The target is a bacterial L-rhamnose mutarotase.

Target sequence: MTKRYTMALDLKDDPTLIAEYEKFHQAVWPEIQKSIKDAGIEVMEIYRWENRLFMIMETTEDFSFEKKAAMDAANPKVREWEDLMWTYQQGLPGVPEGEKWQVMNKIFEL

Starting nanobody, numbered sequentially along the chain: DVQLQESGGGLVQAGGSLRLSCAASGSILDLLEIGWWRQAPGKEREFVARIFNAGTTLLADSVKGRFTISIDSAENTLALQMNRLKPEDTAVYYCFAVHERMYWGQGTQVTVSS

Predicted starting complex, target first:
Amino acid sequence: MTKRYTMALDLKDDPTLIAEYEKFHQAVWPEIQKSIKDAGIEVMEIYRWENRLFMIMETTEDFSFEKKAAMDAANPKVREWEDLMWTYQQGLPGVPEGEKWQVMNKIFEL
Amino acid sequence: DVQLQESGGGLVQAGGSLRLSCAASGSILDLLEIGWWRQAPGKEREFVARIFNAGTTLLADSVKGRFTISIDSAENTLALQMNRLKPEDTAVYYCFAVHERMYWGQGTQVTVSS
Repeated sequence: MTKRYTMALDLKDDPTLIAEYEKFHQAVWPEIQKSIKDAGIEVMEIYRWENRLFMIMETTEDFSFEKKAAMDAANPKVREWEDLMWTYQQGLPGVPEGEKWQVMNKIFEL
Repeated sequence: DVQLQESGGGLVQAGGSLRLSCAASGSILDLLEIGWWRQAPGKEREFVARIFNAGTTLLADSVKGRFTISIDSAENTLALQMNRLKPEDTAVYYCFAVHERMYWGQGTQVTVSS
């Protein structure tokens, strides 16, 4: 059985920075791709509208955000990537400083 | 692989200036990004400034108006001009570059005395 999560985050609202952010995602570092798969994430898609990002993840049944956070904290390459991405990203309005992707609630299913 | 070597660190009084340099093993103009991060003892590393391939610059809010980042293409070096230095700017300054992955220099110590 797989689990599905949807999350949101903003980019800094600067067209040049947005284009640079997208360029990094044309060739995501192999170490980052491996870290995502090792955490039990089988599908990850990121979408953008203006400066708003939307992510869909599908994970294995034993996936947890806590386990992923621990794996990321122990991985210097993930910390490098996350620090670099944060120079392009910003938190959603009303979210505490330093928090990144926010899990969204499902409000309808057909 | 890209090799990076920083220079120009040292001890300076508050209000003073320093100029850091970073030499790269290949042409700086071929890199996707080149810039500076810094780390004070016991703290997480902090973004300082960088230049993207097209010459677009980004500086951290904490250093805007005080620091300037530039490339000297004739010398193939990146420079960070640091003015009106504060004790809070005390850190090891690391040159970084992004090409197919992220590369780091070994760091240069900047100490700002009050």

All structures and effects on binding described here are inferred by computation, and none has been measured.

The first variant is F52Y, in the binder's CDR2, where the phenylalanine rests against target E20 and F24. The change is predicted to be severely damaging, and the starting design remains the running best. No reliable bound arrangement emerges. Tyrosine adds only a hydroxyl, so the ring may sit where there is neither room nor a partner for a polar tip.

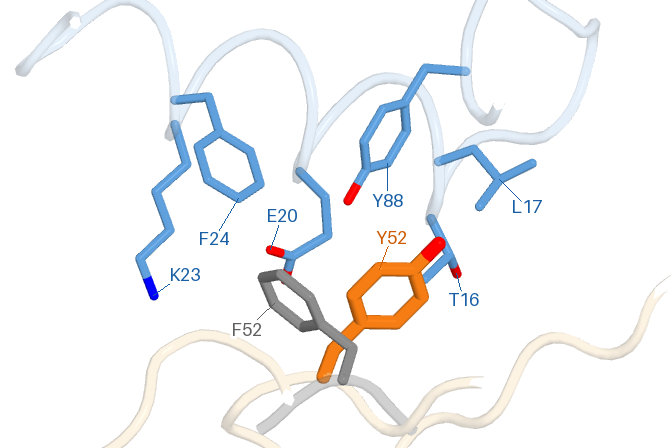
F52Y near target E20, K23, F24 and Y88, with the old side chain in gray, the new one in orange and target residues in blue. These views use one predicted model apiece and draw its polar contacts as dashes; only those that persist from model to model count as bonds in the text.

M102D changes a CDR3 methionine that lies against target W29 and E80. Predicted affinity falls steeply, and the variant has no dependable placement on the target. Aspartate would remove nonpolar surface from beside the tryptophan and bring a negative charge toward the glutamate, both plausible costs.

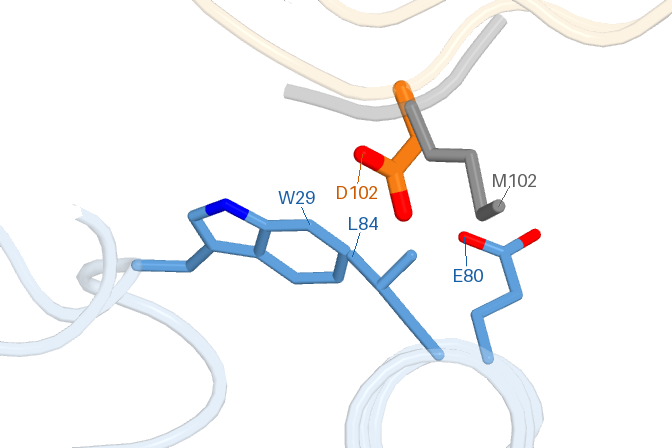
M102D, laid onto the earlier design's pose, with target W29, E80 and L84.

In CDR1, E33F replaces a glutamate that touches target F24 and hydrogen bonds to target Y88. The result is a large predicted loss, with the position of the binder left uncertain. An aromatic neighbor might seem to suit those two rings, but phenylalanine may be too broad and rigid for the space.

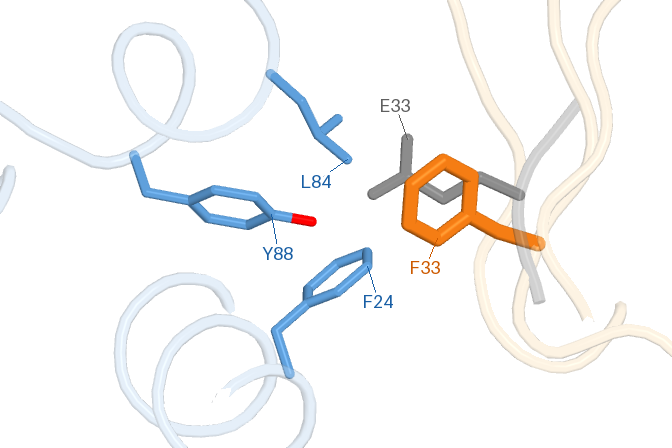
E33F with target F24, L84 and Y88.

V98L lengthens a CDR3 side chain that sits against target F24. This is predicted to impair binding badly. The leucine still meets F24, while binder L32 loses contact with target K23. The extra carbon may nudge neighboring side chains, though so small a difference in contacts does not account for the size of the loss.

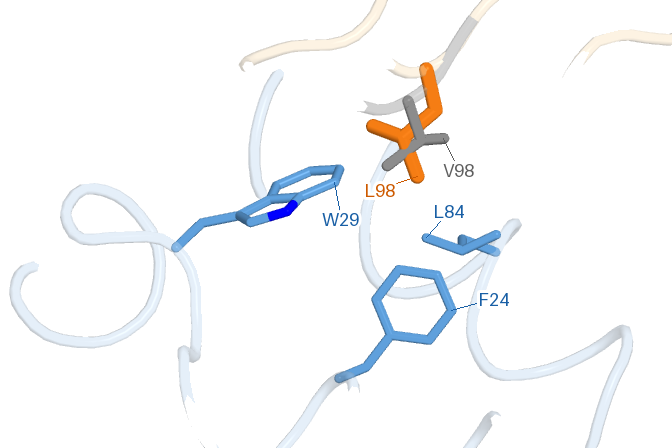
V98L with target F24, W29 and L84.

L58R alters a CDR2 leucine that only grazes target L17 and T87. Predicted affinity falls. The arginine lies against both residues and hydrogen bonds to the T87 backbone, and binder F52 picks up target K23. However, the new positive charge sits near target K12, and binder R50 loses its hydrogen bond to target Y88. Those costs probably outweigh the added contacts.

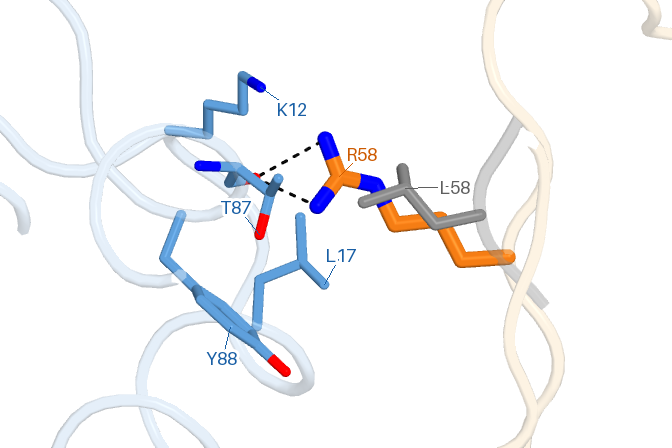
L58R with target K12, L17, T87 and Y88.

R50Q changes the CDR2 arginine that forms a salt bridge with target E20 and a hydrogen bond with target Y88. It is predicted to be highly damaging, and no convincing complex is modelled. Glutamine can still hydrogen bond, but it is shorter and neutral, so it cannot replace the salt bridge and may not span both partners.

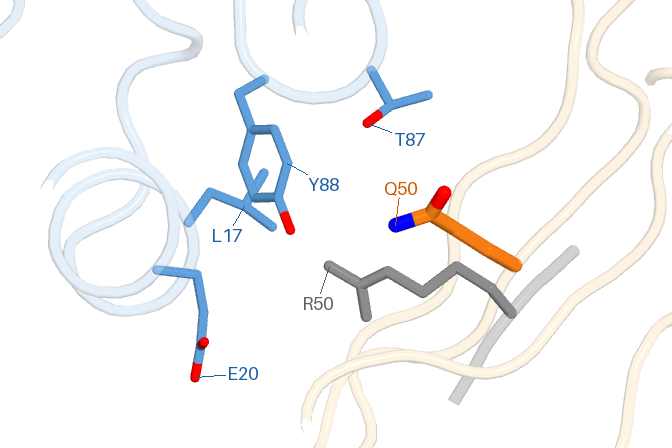
R50Q with target L17, E20, T87 and Y88.

L58I swaps the leucine at the edge of target L17 and T87 for its isomer. A large predicted loss follows, with no trustworthy pose. Isoleucine branches closer to the backbone, which could disturb nearby binder residues, but the leucine's light contacts do not explain so strong an effect.

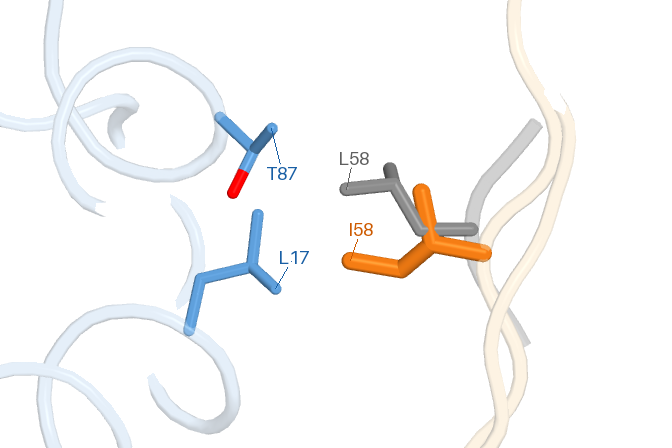
L58I with target L17 and T87.

Still on the starting design, G55R puts a long, charged side chain on a CDR2 glycine that has no consistent contact with the target. The change is predicted to be advantageous, and this variant becomes the running best. The arginine makes no lasting contact either, so the contacts leave the gain unexplained. An effect on loop shape or a longer-range attraction to acidic target residues is possible, but neither is demonstrated.

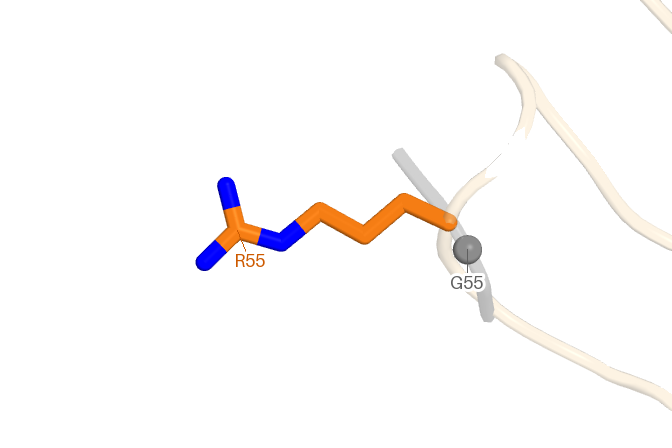
G55R, with no target residue close enough to be drawn.

With G55R carried forward, R50N replaces the arginine that links target E20 and Y88. Predicted affinity drops sharply, and the binder has no well-defined placement. Asparagine is uncharged like glutamine and shorter still, which strengthens the inference that this position needs reach and positive charge.

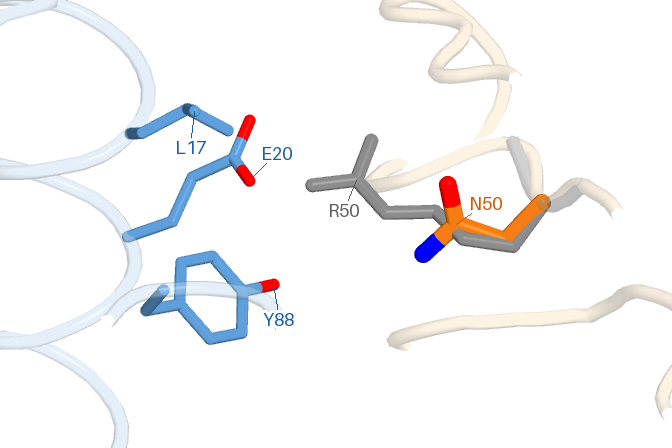
R50N, laid onto the earlier design's pose, with target L17, E20 and Y88.

E33M changes the CDR1 glutamate, which in the running best hydrogen bonds to target Y88 and lies near the like charge of target E20. It is predicted to improve binding, and G55R/E33M becomes the running best, the base for what follows. The methionine nestles against target F24 and L84. The glutamate's hydrogen bond is gone, as is the contact between binder L32 and target K23, but relief from repulsion and better nonpolar packing probably more than compensate. Phenylalanine also removed the charge, in the starting design, so the slim, flexible shape of methionine seems to matter too.

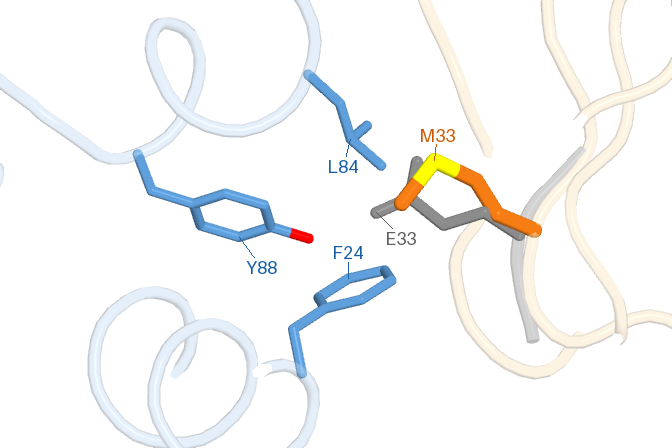
E33M with target F24, L84 and Y88.

T56S removes a methyl group from a CDR2 threonine that just brushes target T16 and E20. The change is predicted to be tolerated, with about the same affinity, and the running best keeps its threonine. The serine gains a hydrogen bond to E20. At the rim of an interface such a bond may largely replace one to water, which would explain the lack of benefit.

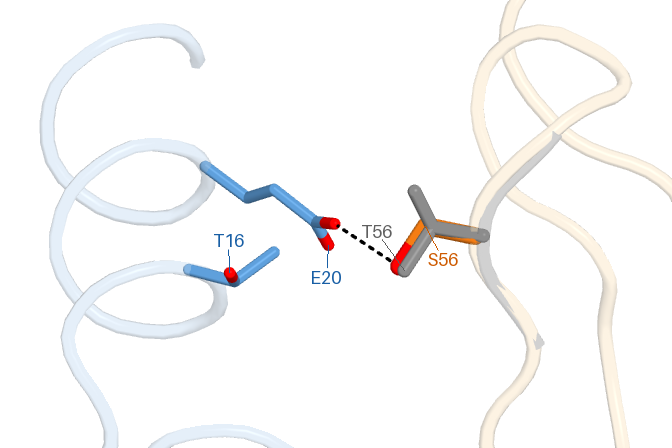
T56S with target T16 and E20.

V98F places a ring where the CDR3 valine meets target F24. The outcome is a predicted loss. The phenylalanine reaches both F24 and W29 of the target, but binder L32 comes away from F24 and binder M102 from target L84. It appears to gain its contact at the expense of its neighbors. Leucine fared poorly here as well, suggesting that the compact valine leaves room for the surrounding side chains to fit.

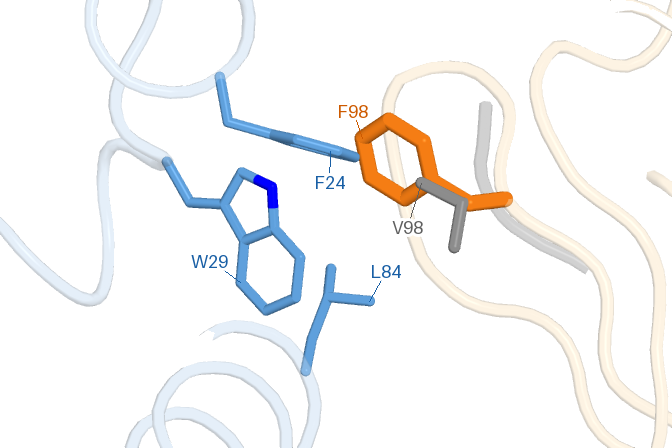
V98F with target F24, W29 and L84.

F52L substitutes an aliphatic side chain for the CDR2 ring that covers target E20 and F24. Binding is predicted to be greatly impaired, and the modelled complex is unreliable. Leucine keeps the nonpolar character but lacks the broad, flat face. Taken with the tyrosine variant, this suggests a site that selects for shape as well as hydrophobicity.

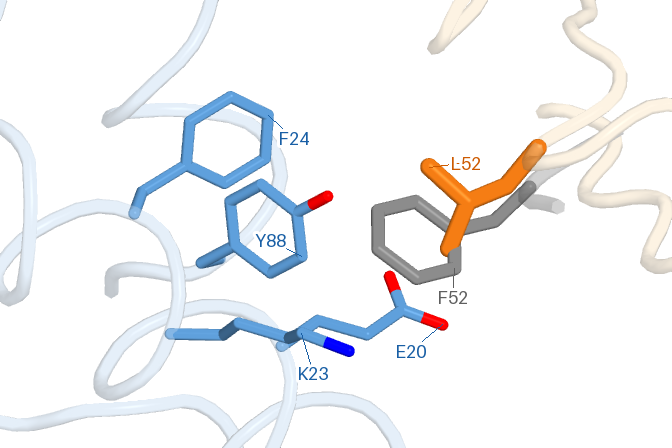
F52L with target E20, K23, F24 and Y88.

M102Y changes the CDR3 methionine, which now touches target W29, E80 and L84. It is predicted to be very damaging. The tyrosine contacts the same three residues, yet binder R50 loses its hydrogen bond to target Y88, elsewhere in the interface. A rigid ring may prop the binder slightly out of place where a flexible methionine can conform. Keeping the same contact partners need not mean keeping the same fit.

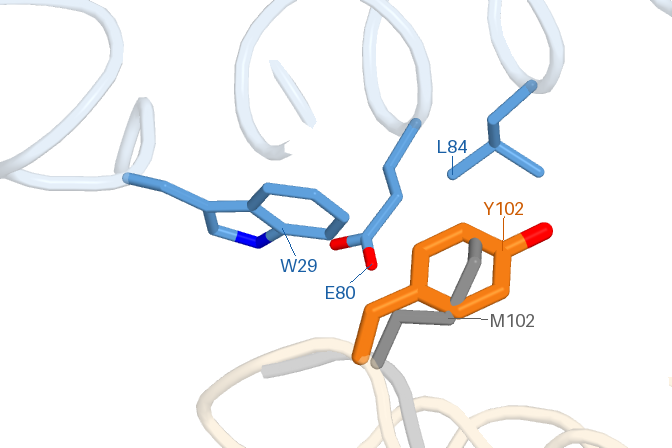
M102Y with target W29, E80 and L84.

L58I is now made in the G55R/E33M background, where the leucine rests on target L17. Predicted affinity falls, by a smaller margin than when this change was made in the starting design. The isoleucine keeps the L17 contact, but the hydrogen bond from binder R50 to target Y88 disappears, as it did with L58R. The leucine may therefore help hold R50 in position.

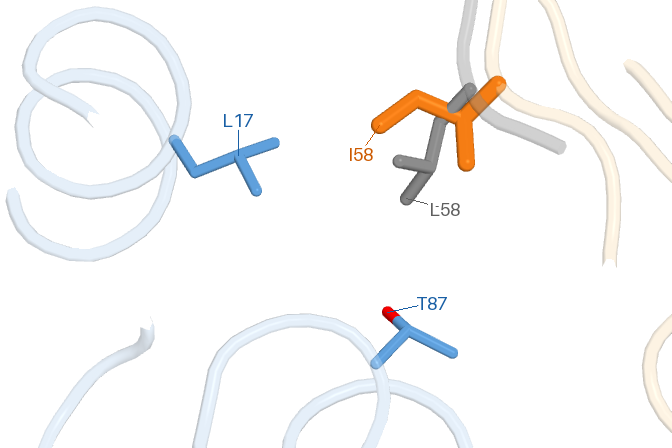
L58I with target L17 and T87.

R50W exchanges the arginine that engages target E20 and Y88 for a bulky aromatic residue. The predicted loss is large. The binder shifts to a different pose, with the tryptophan against target W29, while binder W37 leaves target T87 and binder L58 leaves target L17. As with glutamine and asparagine, the charge is missing, and the arginine's pair of polar contacts probably helps set the orientation of the whole nanobody.

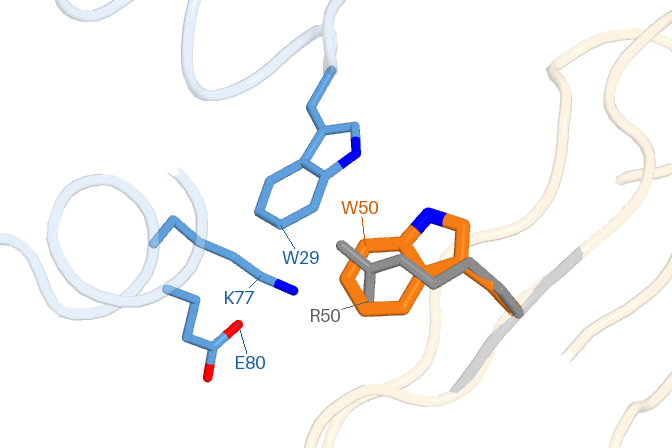
R50W, with the old binder laid onto the new pose, near target W29, K77 and E80.

L58A trims the leucine on target L17 down to a methyl group. This is predicted to impair binding. The alanine has no persistent target contact, and although binder L32 regains target K23, the bond between binder R50 and target Y88 is lost again. Longer, shorter and differently branched replacements have each disrupted that bond, consistent with a supporting role that depends on leucine's shape.

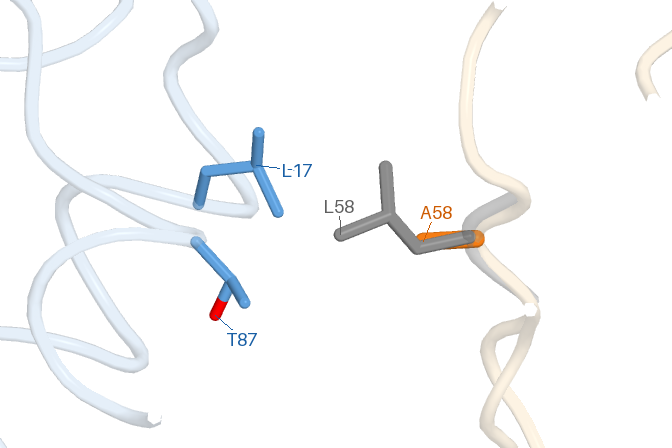
L58A with target L17 and T87.

F52R introduces a positive charge in place of the ring lying on target E20 and F24. Predicted affinity falls heavily, and no credible pose is found. Arginine could in principle pair with E20, but binder R50 already does so, and target K23 is nearby. Added repulsion and the loss of the ring's nonpolar face are likely reasons.

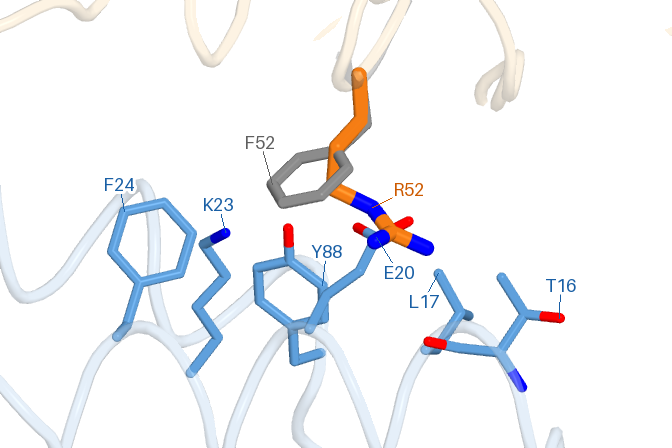
F52R, laid onto the earlier design's pose, with target T16, L17, E20, K23, F24 and Y88.

The best design overall is G55R/E33M. It shows a large predicted gain over the start, and its interface is modelled with confidence.

Final sequence: DVQLQESGGGLVQAGGSLRLSCAASGSILDLLMIGWWRQAPGKEREFVARIFNARTTLLADSVKGRFTISIDSAENTLALQMNRLKPEDTAVYYCFAVHERMYWGQGTQVTVSS

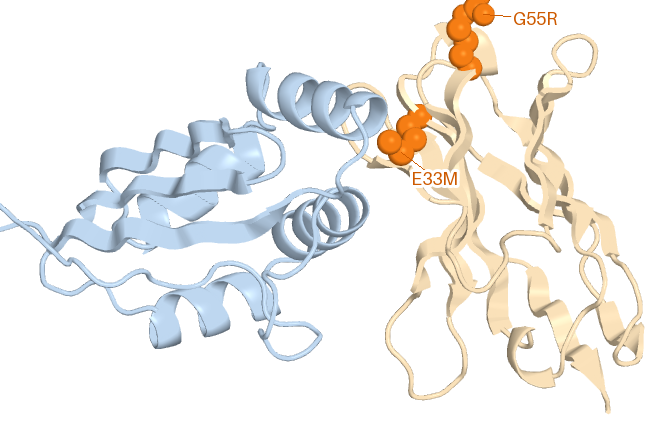
The whole final complex, with the target in pale blue, the binder in pale orange and the changed side chains at binder positions 33 and 55 as orange spheres.

Against this mostly helical face of the target, the predictions favor closely fitted nonpolar side chains around target F24, W29 and L84. On the binder, that means flexible methionines at 33 and 102, a compact valine at 98 and an unsubstituted phenylalanine ring at 52, with L32 also covering target F24. They favor arginine at binder 50, joining target E20 and Y88, and leucine at binder 58, which meets target L17 and seems to support that arginine.

The binder's framework contributes too: R45 forms a salt bridge with target D83, W37 lies against target D83 and T87, F47 meets target T87, and W104 both contacts and hydrogen bonds to target E80. These positions were not varied, so their individual importance is untested. Arginine at binder 55 is favored without a direct contact, and binder 56 accepts serine or threonine.

The predictions argue against rings at binder 33, 98 and 102, extra bulk at 98, and any of the tested replacements at 50, 52 and 58. They also suggest avoiding acidic binder side chains that crowd target E20 or E80, and a positive charge beside target K12. An added contact is not enough for a predicted gain, especially when it comes at the cost of the hydrogen bond between binder R50 and target Y88.